# Substitutions in an antibody against a heavy metal transporter

Target, a heavy metal transporter from Pseudomonadota: MFTLKVSGMTCGGCINAVTRAIQAQDSQAQVQVDLATQLVNLETRLSPELAAQLITDAGFPVSQ

Starting antibody Fv, numbered sequentially along each chain: VH: QVQLVQSGAEVKKPGASVKVSCKAFGYTFTDHILHWVRQAPGQGLEWVGWILPIDGDTRYAQKFQGRVTMTRDTSISTAYMELSRLRSDDTAVYYCARANNSLNQALDSWGQGTMVTVSS VL: DIQMTQSPSSVSASVGDRVTIACQASQYVDNFLNWYQQRPGKAPQLLIYKTSSLHSGVPSRFSGSGSGTDFTLTINSLQPEDFATYYCQQGYDIPFTFGGGTKLEIK

In silico complex, binder last:
């Protein structure tokens, strides 16, 4: 489990987009998005680096 | 024990500005998005915008863009909505409402509302 | 913007009746659909979130269903305190629009 700081997430559609970006590469991933804090908590086999890249590519910048 | 307490009713003339406050009690202010929603007399609910208290980031409905400014002061757990260049169709009750991430960001607590009347 | 259409705009019903209120989104909103109850002179109160989950303290006679664009609030065995206006709201995309409201009048 790890947490990424993400920006630009404003709505339920954003939650879906982030979730789908991860689950396309790990269908069993658990993705929890907190819109108030802009944090994404992940239980996944993906590395933090790959997860950050997938979320960034979906249009949501990830800070380190 | 969550409570949102808003400032009192305002009467304004067209062209003026109004600033409504919303003080939060009973929760960690920076952990929840705060929304502003208005209701004209006898009408439905209209979303105005929201603010992230943690960093001050905002989003506004397009019809209010350029006339509304939402701010907060985290040291006193208070949010503000300022609406400028008022016109008669801005007459409404203005609510602040807290979103809850555990309830899929639904608005689980609302302020009592602030009546803003714009009359010539 | 996603338009939220509620029907009917008003309904009269008797205590004990079953009342159904429809809410339709102009675009897909998944399950990001909430229902609020507003009694006269009061602020709205959360009734149902995530389409079908009852908020704490809401009686089990209230239920929500639907998905995507078509949603329903149902009140089973209507009680006198259910006289109010009901609003749906989508949380899928900004602006987070509300339906036009349904005023429930008790005969």
């Amino acid at each position: 489990m790890f947490t990424l700081k993400v920006s630009g997430m404003t709505c339920g559609g954003c939650i879906n987009a982030v979730t789908r970006a991860i689950q396309a590469q790990d269908s069993q991933a658990q993705v929890q998005v907190d819109l108030a804090t802009q944090l994404v908590n992940l239980e996944t086999r993906l590395s933090p680096e790959l997860a950050a890249q997938l979320i960034t590519d979906a249009g949501f910048p990830v800070s380190q | 024990q969550v409570q949102l307490v808003q400032s009192g009713a305002e009467v304004k003339k067209p062209g003026a500005s109004v600033k409504v406050s919303c003080k939060a009690f009973g929760y960690t202010f920076t952990d929840h998005i705060l929304h502003w929603v208005r209701q004209a007399p006898g009408q439905g609910l209209e979303w105005v915008g929201w603010i992230l208290p943690i960093d001050g980031d905002t989003r506004y409905a397009q019809k209010f863009q350029g006339r509304v400014t939402m701010t907060r002061d985290t040291s006193i757990s208070t949010a503000y909505m300022e609406l400028s260049r008022l016109r008669s169709d801005d007459t409404a009750v203005y609510y602040c409402a807290r979103a809850n991430n555990s309830l899929n960001q639904a608005l689980d607590s609302w302020g009592q509302g602030t009546m803003v009347t714009v009359s010539s | 913007d996603i338009q939220m259409t509620q029907s009917p705009s008003s309904v009269s019903a008797s205590v004990g009746d079953r009342v159904t209120i429809a809410c339709q989104a102009s675009q897909y909103v998944d399950n990001f659909l909430n229902w609020y109850q507003q009694r006269p002179g009061k602020a709205p109160q959360l009734l149902i979130y995530k389409t079908s989950s009852l908020h704490s303290g809401v009686p089990s006679r209230f239920s929500g269903s639907g998905s995507g664009t078509d949603f329903t609030l149902t009140i089973n065995s209507l009680q006198p305190e259910d006289f109010a206006t009901y609003y749906c709201q989508q949380g899928y995309d900004i602006p987070f629009t509300f339906g036009g409201g349904t005023k429930l009048e008790i005969k």

None of these antibodies has been made or tested; all structures and binding effects are predictions.

## Heavy I33V, heavy L34M and light T51V

Following heavy I33V, heavy L34M and light T51V, the complex shows improved predicted binding, and this mutant becomes the baseline. Heavy Val33 rests against target Leu35 and Ala36, as isoleucine does. The other positions make no lasting target contact before or after, so the contacts do not explain the gain.

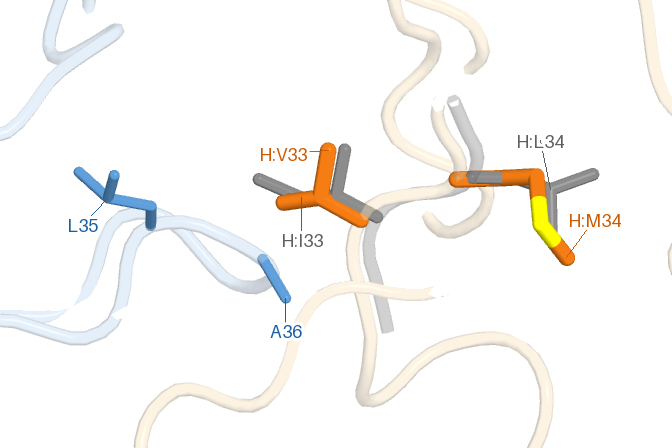
Heavy I33V and L34M, with old side chains gray, new ones orange, and target Leu35 and Ala36 blue. Each close-up shows one of several predicted models, with close polar atoms joined by dashes; a bond that most other predictions lack is treated as absent in the text.

## Light G91A

The light G91A mutant is predicted to bind about as well as the baseline, which stays. This CDR-L3 position hydrogen-bonds to target Gly12 backbone to backbone, which alanine also allows. Light Tyr92 gains a similar bond to that glycine, without evident benefit.

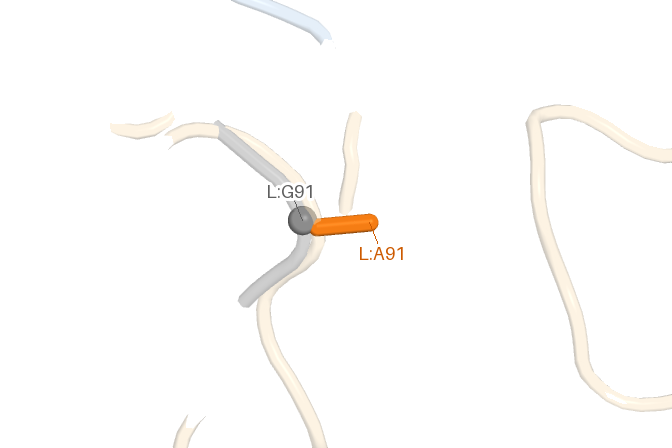
Light G91A, with no target residue near enough to draw.

## Light Y92F

When light Y92F is applied, binding should remain about the same, and tyrosine stays. Either residue lies against target Gly12 and Gly13 and bonds to the Gly13 backbone, so the tyrosine hydroxyl appears dispensable.

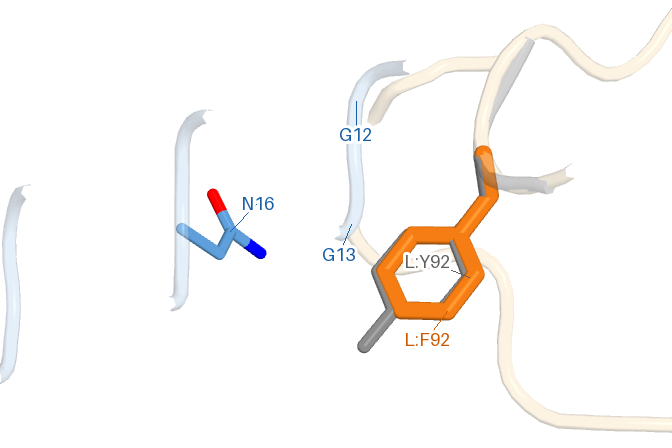
Light Y92F beside target Gly12, Gly13 and Asn16.

## Heavy Q105L

Following heavy Q105L, the antibody is expected to bind more tightly, and the substitution is carried forward. Glutamine at this CDR-H3 position meets only target Leu35, whereas leucine also reaches Cys11 and Ile15. These residues form a hydrophobic patch, which probably suits a nonpolar side chain better than an amide.

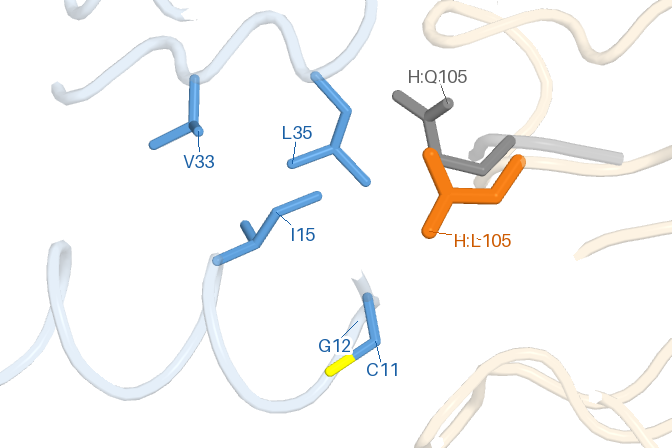
Heavy Q105L among target Cys11, Gly12, Ile15, Val33 and Leu35.

## Heavy H32W

The antibody with heavy H32W is predicted to underperform the baseline. Histidine and tryptophan both merely graze target Ala36, leaving the loss unexplained. The larger ring may fit CDR-H1 less comfortably.

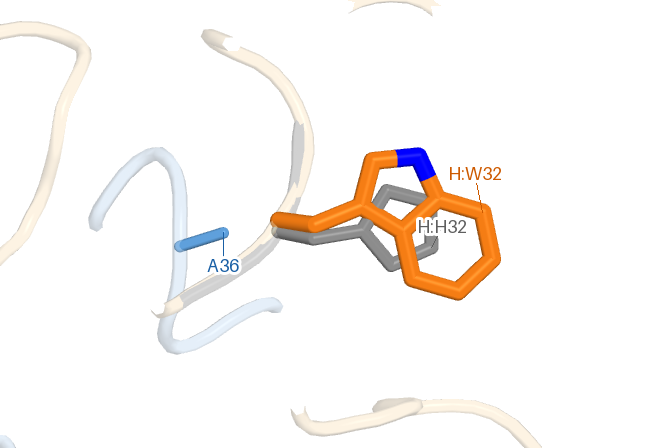
Heavy H32W near target Ala36.

## Heavy M34L, heavy L105E and light V51A

Following heavy M34L, heavy L105E and light V51A, modelled binding is greatly impaired. Heavy Glu105 keeps target Leu35 but loses Cys11 and Ile15, and heavy Asn101 loses its hydrogen bond to the Leu35 backbone. Burying a charge in a hydrophobic patch is a plausible cause. The other substituted positions still lack stable target contacts, but could contribute indirectly.

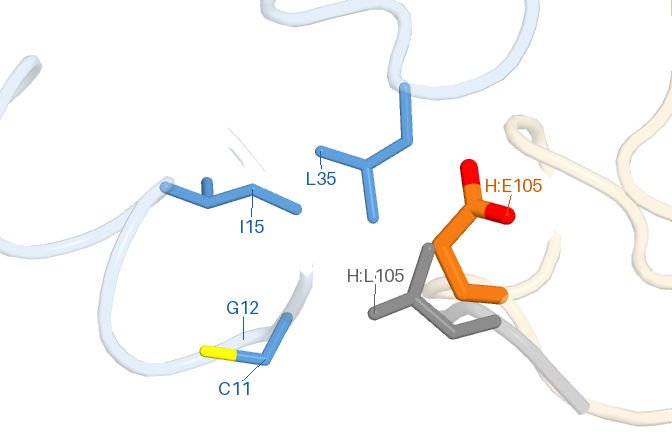
Heavy L105E with target Cys11, Gly12, Ile15 and Leu35.

## Heavy L52S and heavy L105W

The mutant with heavy L52S and L105W is computed to bind far worse than the baseline. It replaces leucines that meet target Gln38 and the hydrophobic patch, respectively. The complex cannot be modelled reliably, so the new contacts are unknown. Serine may be too small, tryptophan too bulky, or both.

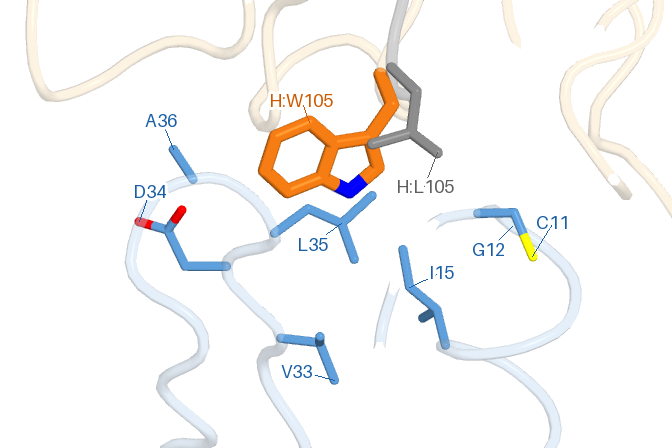
Heavy L105W with target residues including Cys11, Ile15 and Leu35.

## Light Y92L and light F96W

When light Y92L and F96W are applied, binding should weaken sharply. Light Leu92 keeps its backbone bond to target Gly13 but no longer covers Gly12. Light Trp96 only brushes target Thr10 and Cys11, whereas phenylalanine sits against Cys11. A new hydrogen bond from heavy Trp50 to the target Thr10 backbone apparently cannot compensate.

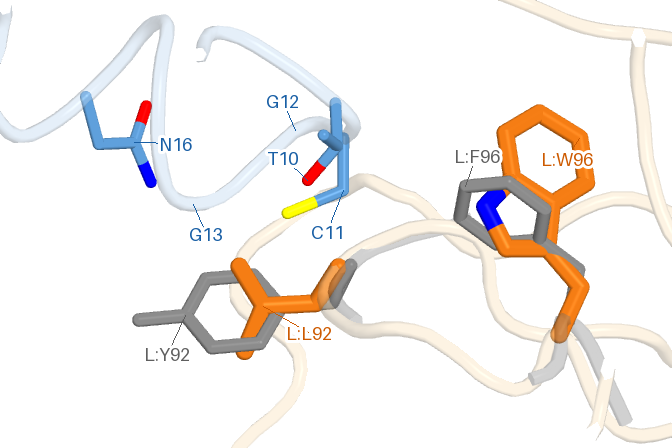
Light Y92L and F96W beside target Thr10 through Gly13 and Asn16.

## Light Y92L

Following light Y92L alone, the antibody is expected to bind less tightly. Again it retains target Gly13 and loses the contact from this position to Gly12. Glycines leave the backbone exposed, and a flat ring probably covers that surface better than branched leucine. The previous mutant's larger loss suggests that light F96W adds its own penalty, at least alongside Leu92.

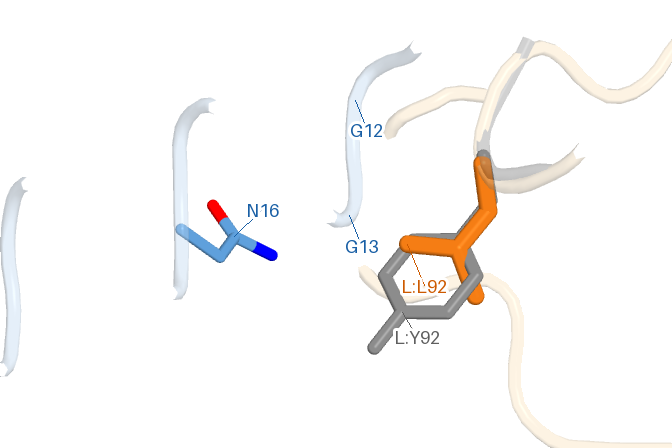
Light Y92L with target Gly12, Gly13 and Asn16.

## Heavy L105T, light F32L and light Y92S

The antibody with heavy L105T, light F32L and light Y92S falls far below the baseline in predicted binding. These substitutions shorten the side chain at the hydrophobic patch and remove the rings over target Gly12 and Gly13. Lost packing is a reasonable guess, but the mutant's placement is uncertain and no single substitution can be blamed.

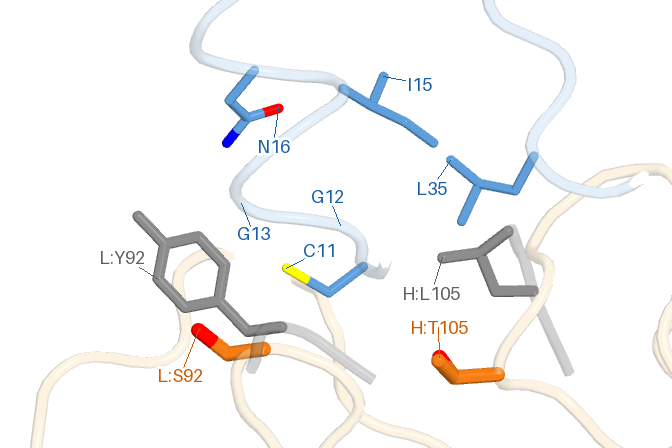
Heavy L105T and light Y92S, overlaid on the baseline pose, near target Cys11, Gly12, Gly13, Ile15 and Leu35.

## Heavy L52N

Following heavy L52N, the complex shows impaired predicted binding. This CDR-H2 residue leaves target Gln38 to touch Ala36 and hydrogen-bond to its backbone. Meanwhile, heavy Val33 loses target Leu35, and heavy Arg59 loses target Thr10. The added bond seems to be worth less than the surrendered packing.

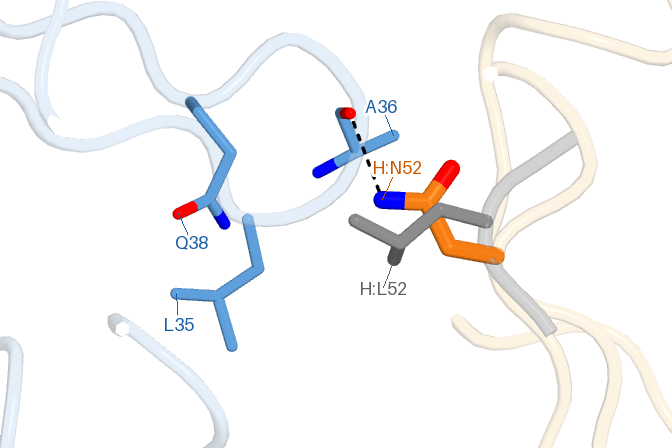
Heavy L52N near target Leu35, Ala36 and Gln38.

## Heavy L52F and light Y92V

The mutant with heavy L52F and light Y92V is computed to bind far worse. It enlarges the residue facing target Gln38 and removes the ring over Gly12 and Gly13. Losing that ring may hurt, as with light Y92L, but there is no dependable model of the new contacts.

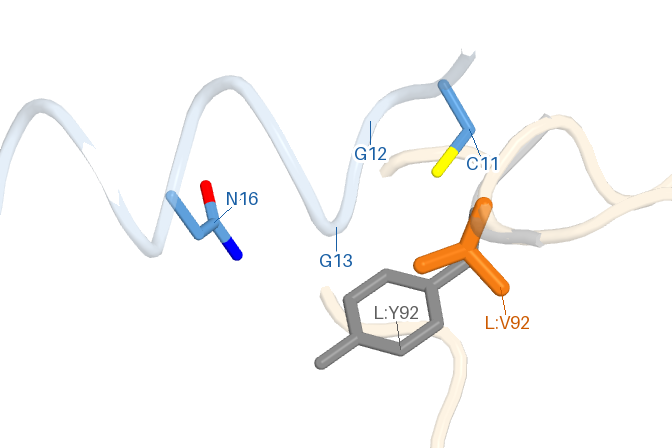
Light Y92V, overlaid on the baseline pose, beside target Cys11, Gly12, Gly13 and Asn16.

## Heavy V33L

When heavy V33L is applied, binding should weaken greatly. Leucine keeps target Leu35 but loses Ala36, which heavy Leu52 now touches, and heavy Ile54 loses target Thr37. Valine and the original isoleucine both branch next to the backbone and both reach Ala36, so shape probably matters here beyond hydrophobicity.

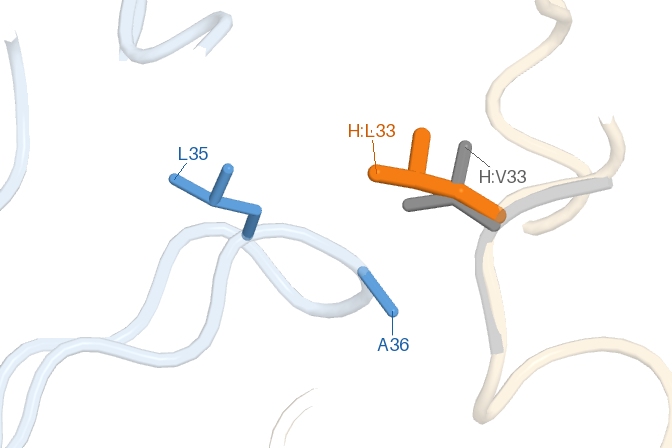
Heavy V33L beside target Leu35 and Ala36.

## Light Y92F on the current baseline

The antibody with light Y92F, now alongside heavy Leu105, roughly matches the baseline in predicted binding, so tyrosine remains. Contacts with target Gly12 and Gly13 persist, including the backbone bond. Set against leucine's result, this points to the ring as the useful feature.

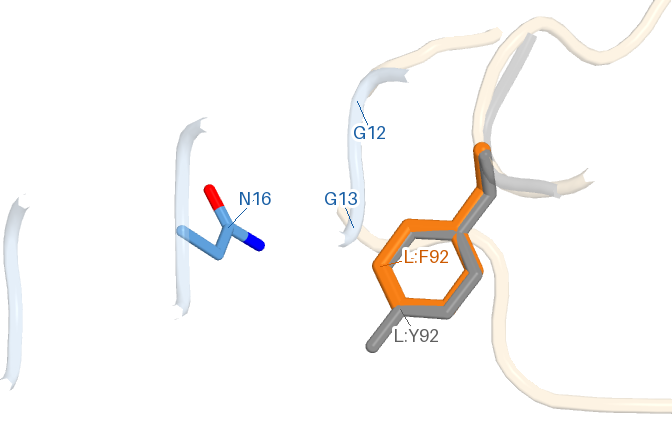
Light Y92F with target Gly12, Gly13 and Asn16.

## Heavy W50Q and light G91A

Following heavy W50Q and light G91A, modelled binding improves, and both enter the baseline. Heavy Gln50 only skims target Thr10, where tryptophan makes fuller contact, and light Ala91 keeps the backbone bond to target Gly12. These contacts do not explain the gain. Light G91A alone is neutral on an earlier baseline, hinting that heavy W50Q or the combination matters.

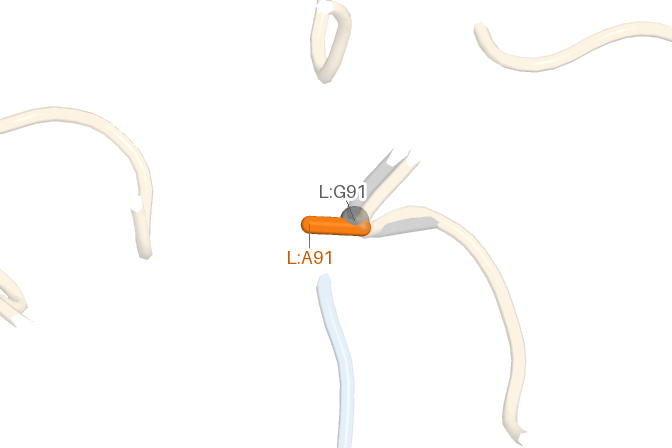
Light G91A, with no target residue within drawing distance.

## Heavy R59H

The heavy R59H mutant has about the same predicted binding as the baseline, so arginine stays. Both side chains lean on target Thr10, suggesting that this CDR-H2 contact needs neither arginine's length nor its full positive charge.

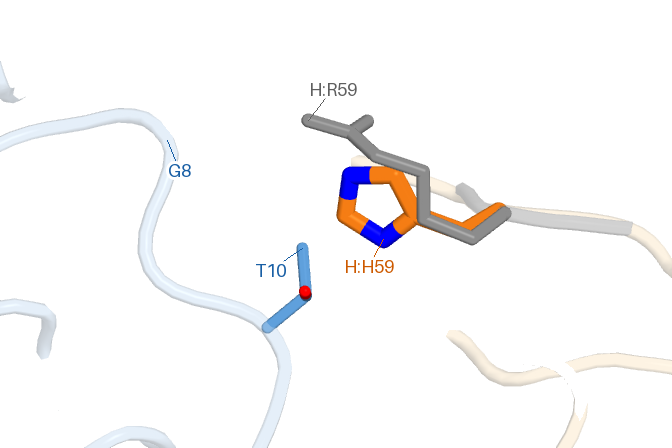
Heavy R59H near target Gly8 and Thr10.

## Heavy I54P and heavy N101G

When heavy I54P and N101G are applied, binding should weaken. Heavy Pro54 keeps target Thr37 and adds Ala36. Heavy Gly101, however, gives up asparagine's contact with target Asp34 and its hydrogen bonds to the target backbone at Val33 and Leu35. That loss is a likely cause, although either substitution could also alter its loop's shape.

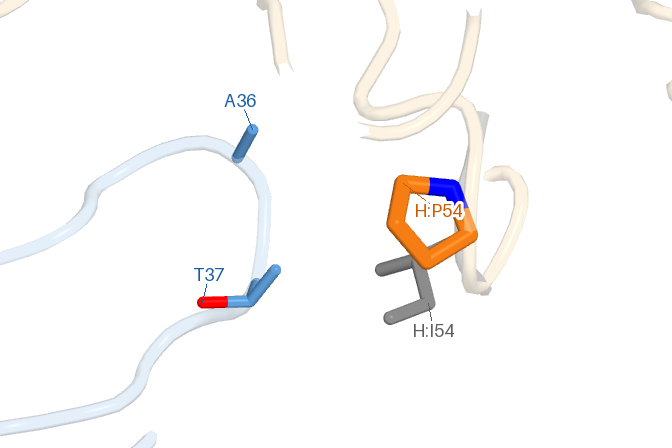
Heavy I54P beside target Ala36 and Thr37.

## Light D30Y

Following light D30Y, the antibody is expected to bind less tightly. The CDR-L1 aspartate hydrogen-bonds to target Asn16, whereas tyrosine makes only glancing contact with Asn16 and Arg20. Heavy Gln50 gains a bond to the target Thr10 backbone, but this seemingly cannot replace a short, well-placed acceptor.

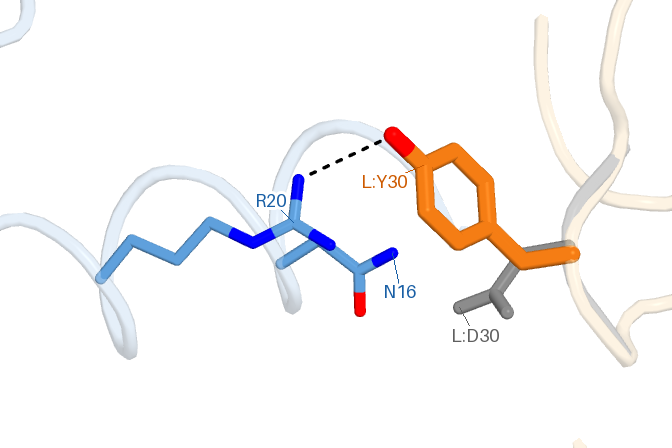
Light D30Y near target Asn16 and Arg20.

## The resulting antibody

The best design carries heavy I33V, L34M, W50Q and Q105L with light T51V and G91A. It is predicted to bind far better than the starting antibody, with a confidently modelled interface.

Its sequence: VH: QVQLVQSGAEVKKPGASVKVSCKAFGYTFTDHVMHWVRQAPGQGLEWVGQILPIDGDTRYAQKFQGRVTMTRDTSISTAYMELSRLRSDDTAVYYCARANNSLNLALDSWGQGTMVTVSS VL: DIQMTQSPSSVSASVGDRVTIACQASQYVDNFLNWYQQRPGKAPQLLIYKVSSLHSGVPSRFSGSGSGTDFTLTINSLQPEDFATYYCQQAYDIPFTFGGGTKLEIK

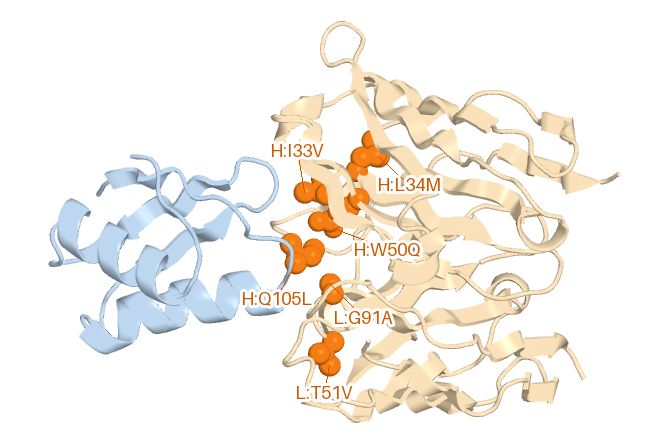
The whole final complex, with the target pale blue, the antibody pale orange, and side chains that differ from the start as orange spheres.

## What this target wants from a binder

On the heavy chain, the predictions favor fitted nonpolar side chains: Leu105 against target Cys11, Ile15 and Leu35, a beta-branched residue such as Val33 against target Leu35 and Ala36, and Leu52 against target Gln38. On the light chain, they favor an aromatic ring at position 92 over the target's glycines, and probably phenylalanine at 96 against target Cys11.

The favored polar contacts run from light Asp30 to target Asn16 and, less certainly, from heavy Asn101 to the target backbone. The best design also preserves backbone bonds from light positions 91 and 92 to target Gly12 and Gly13.

The predictions disfavor tryptophan at heavy 32, leucine at heavy 33 or light 92, asparagine at heavy 52, and tyrosine at light 30. Charged, small polar or very bulky residues at heavy 105 also look risky, though that evidence comes only from combined substitutions.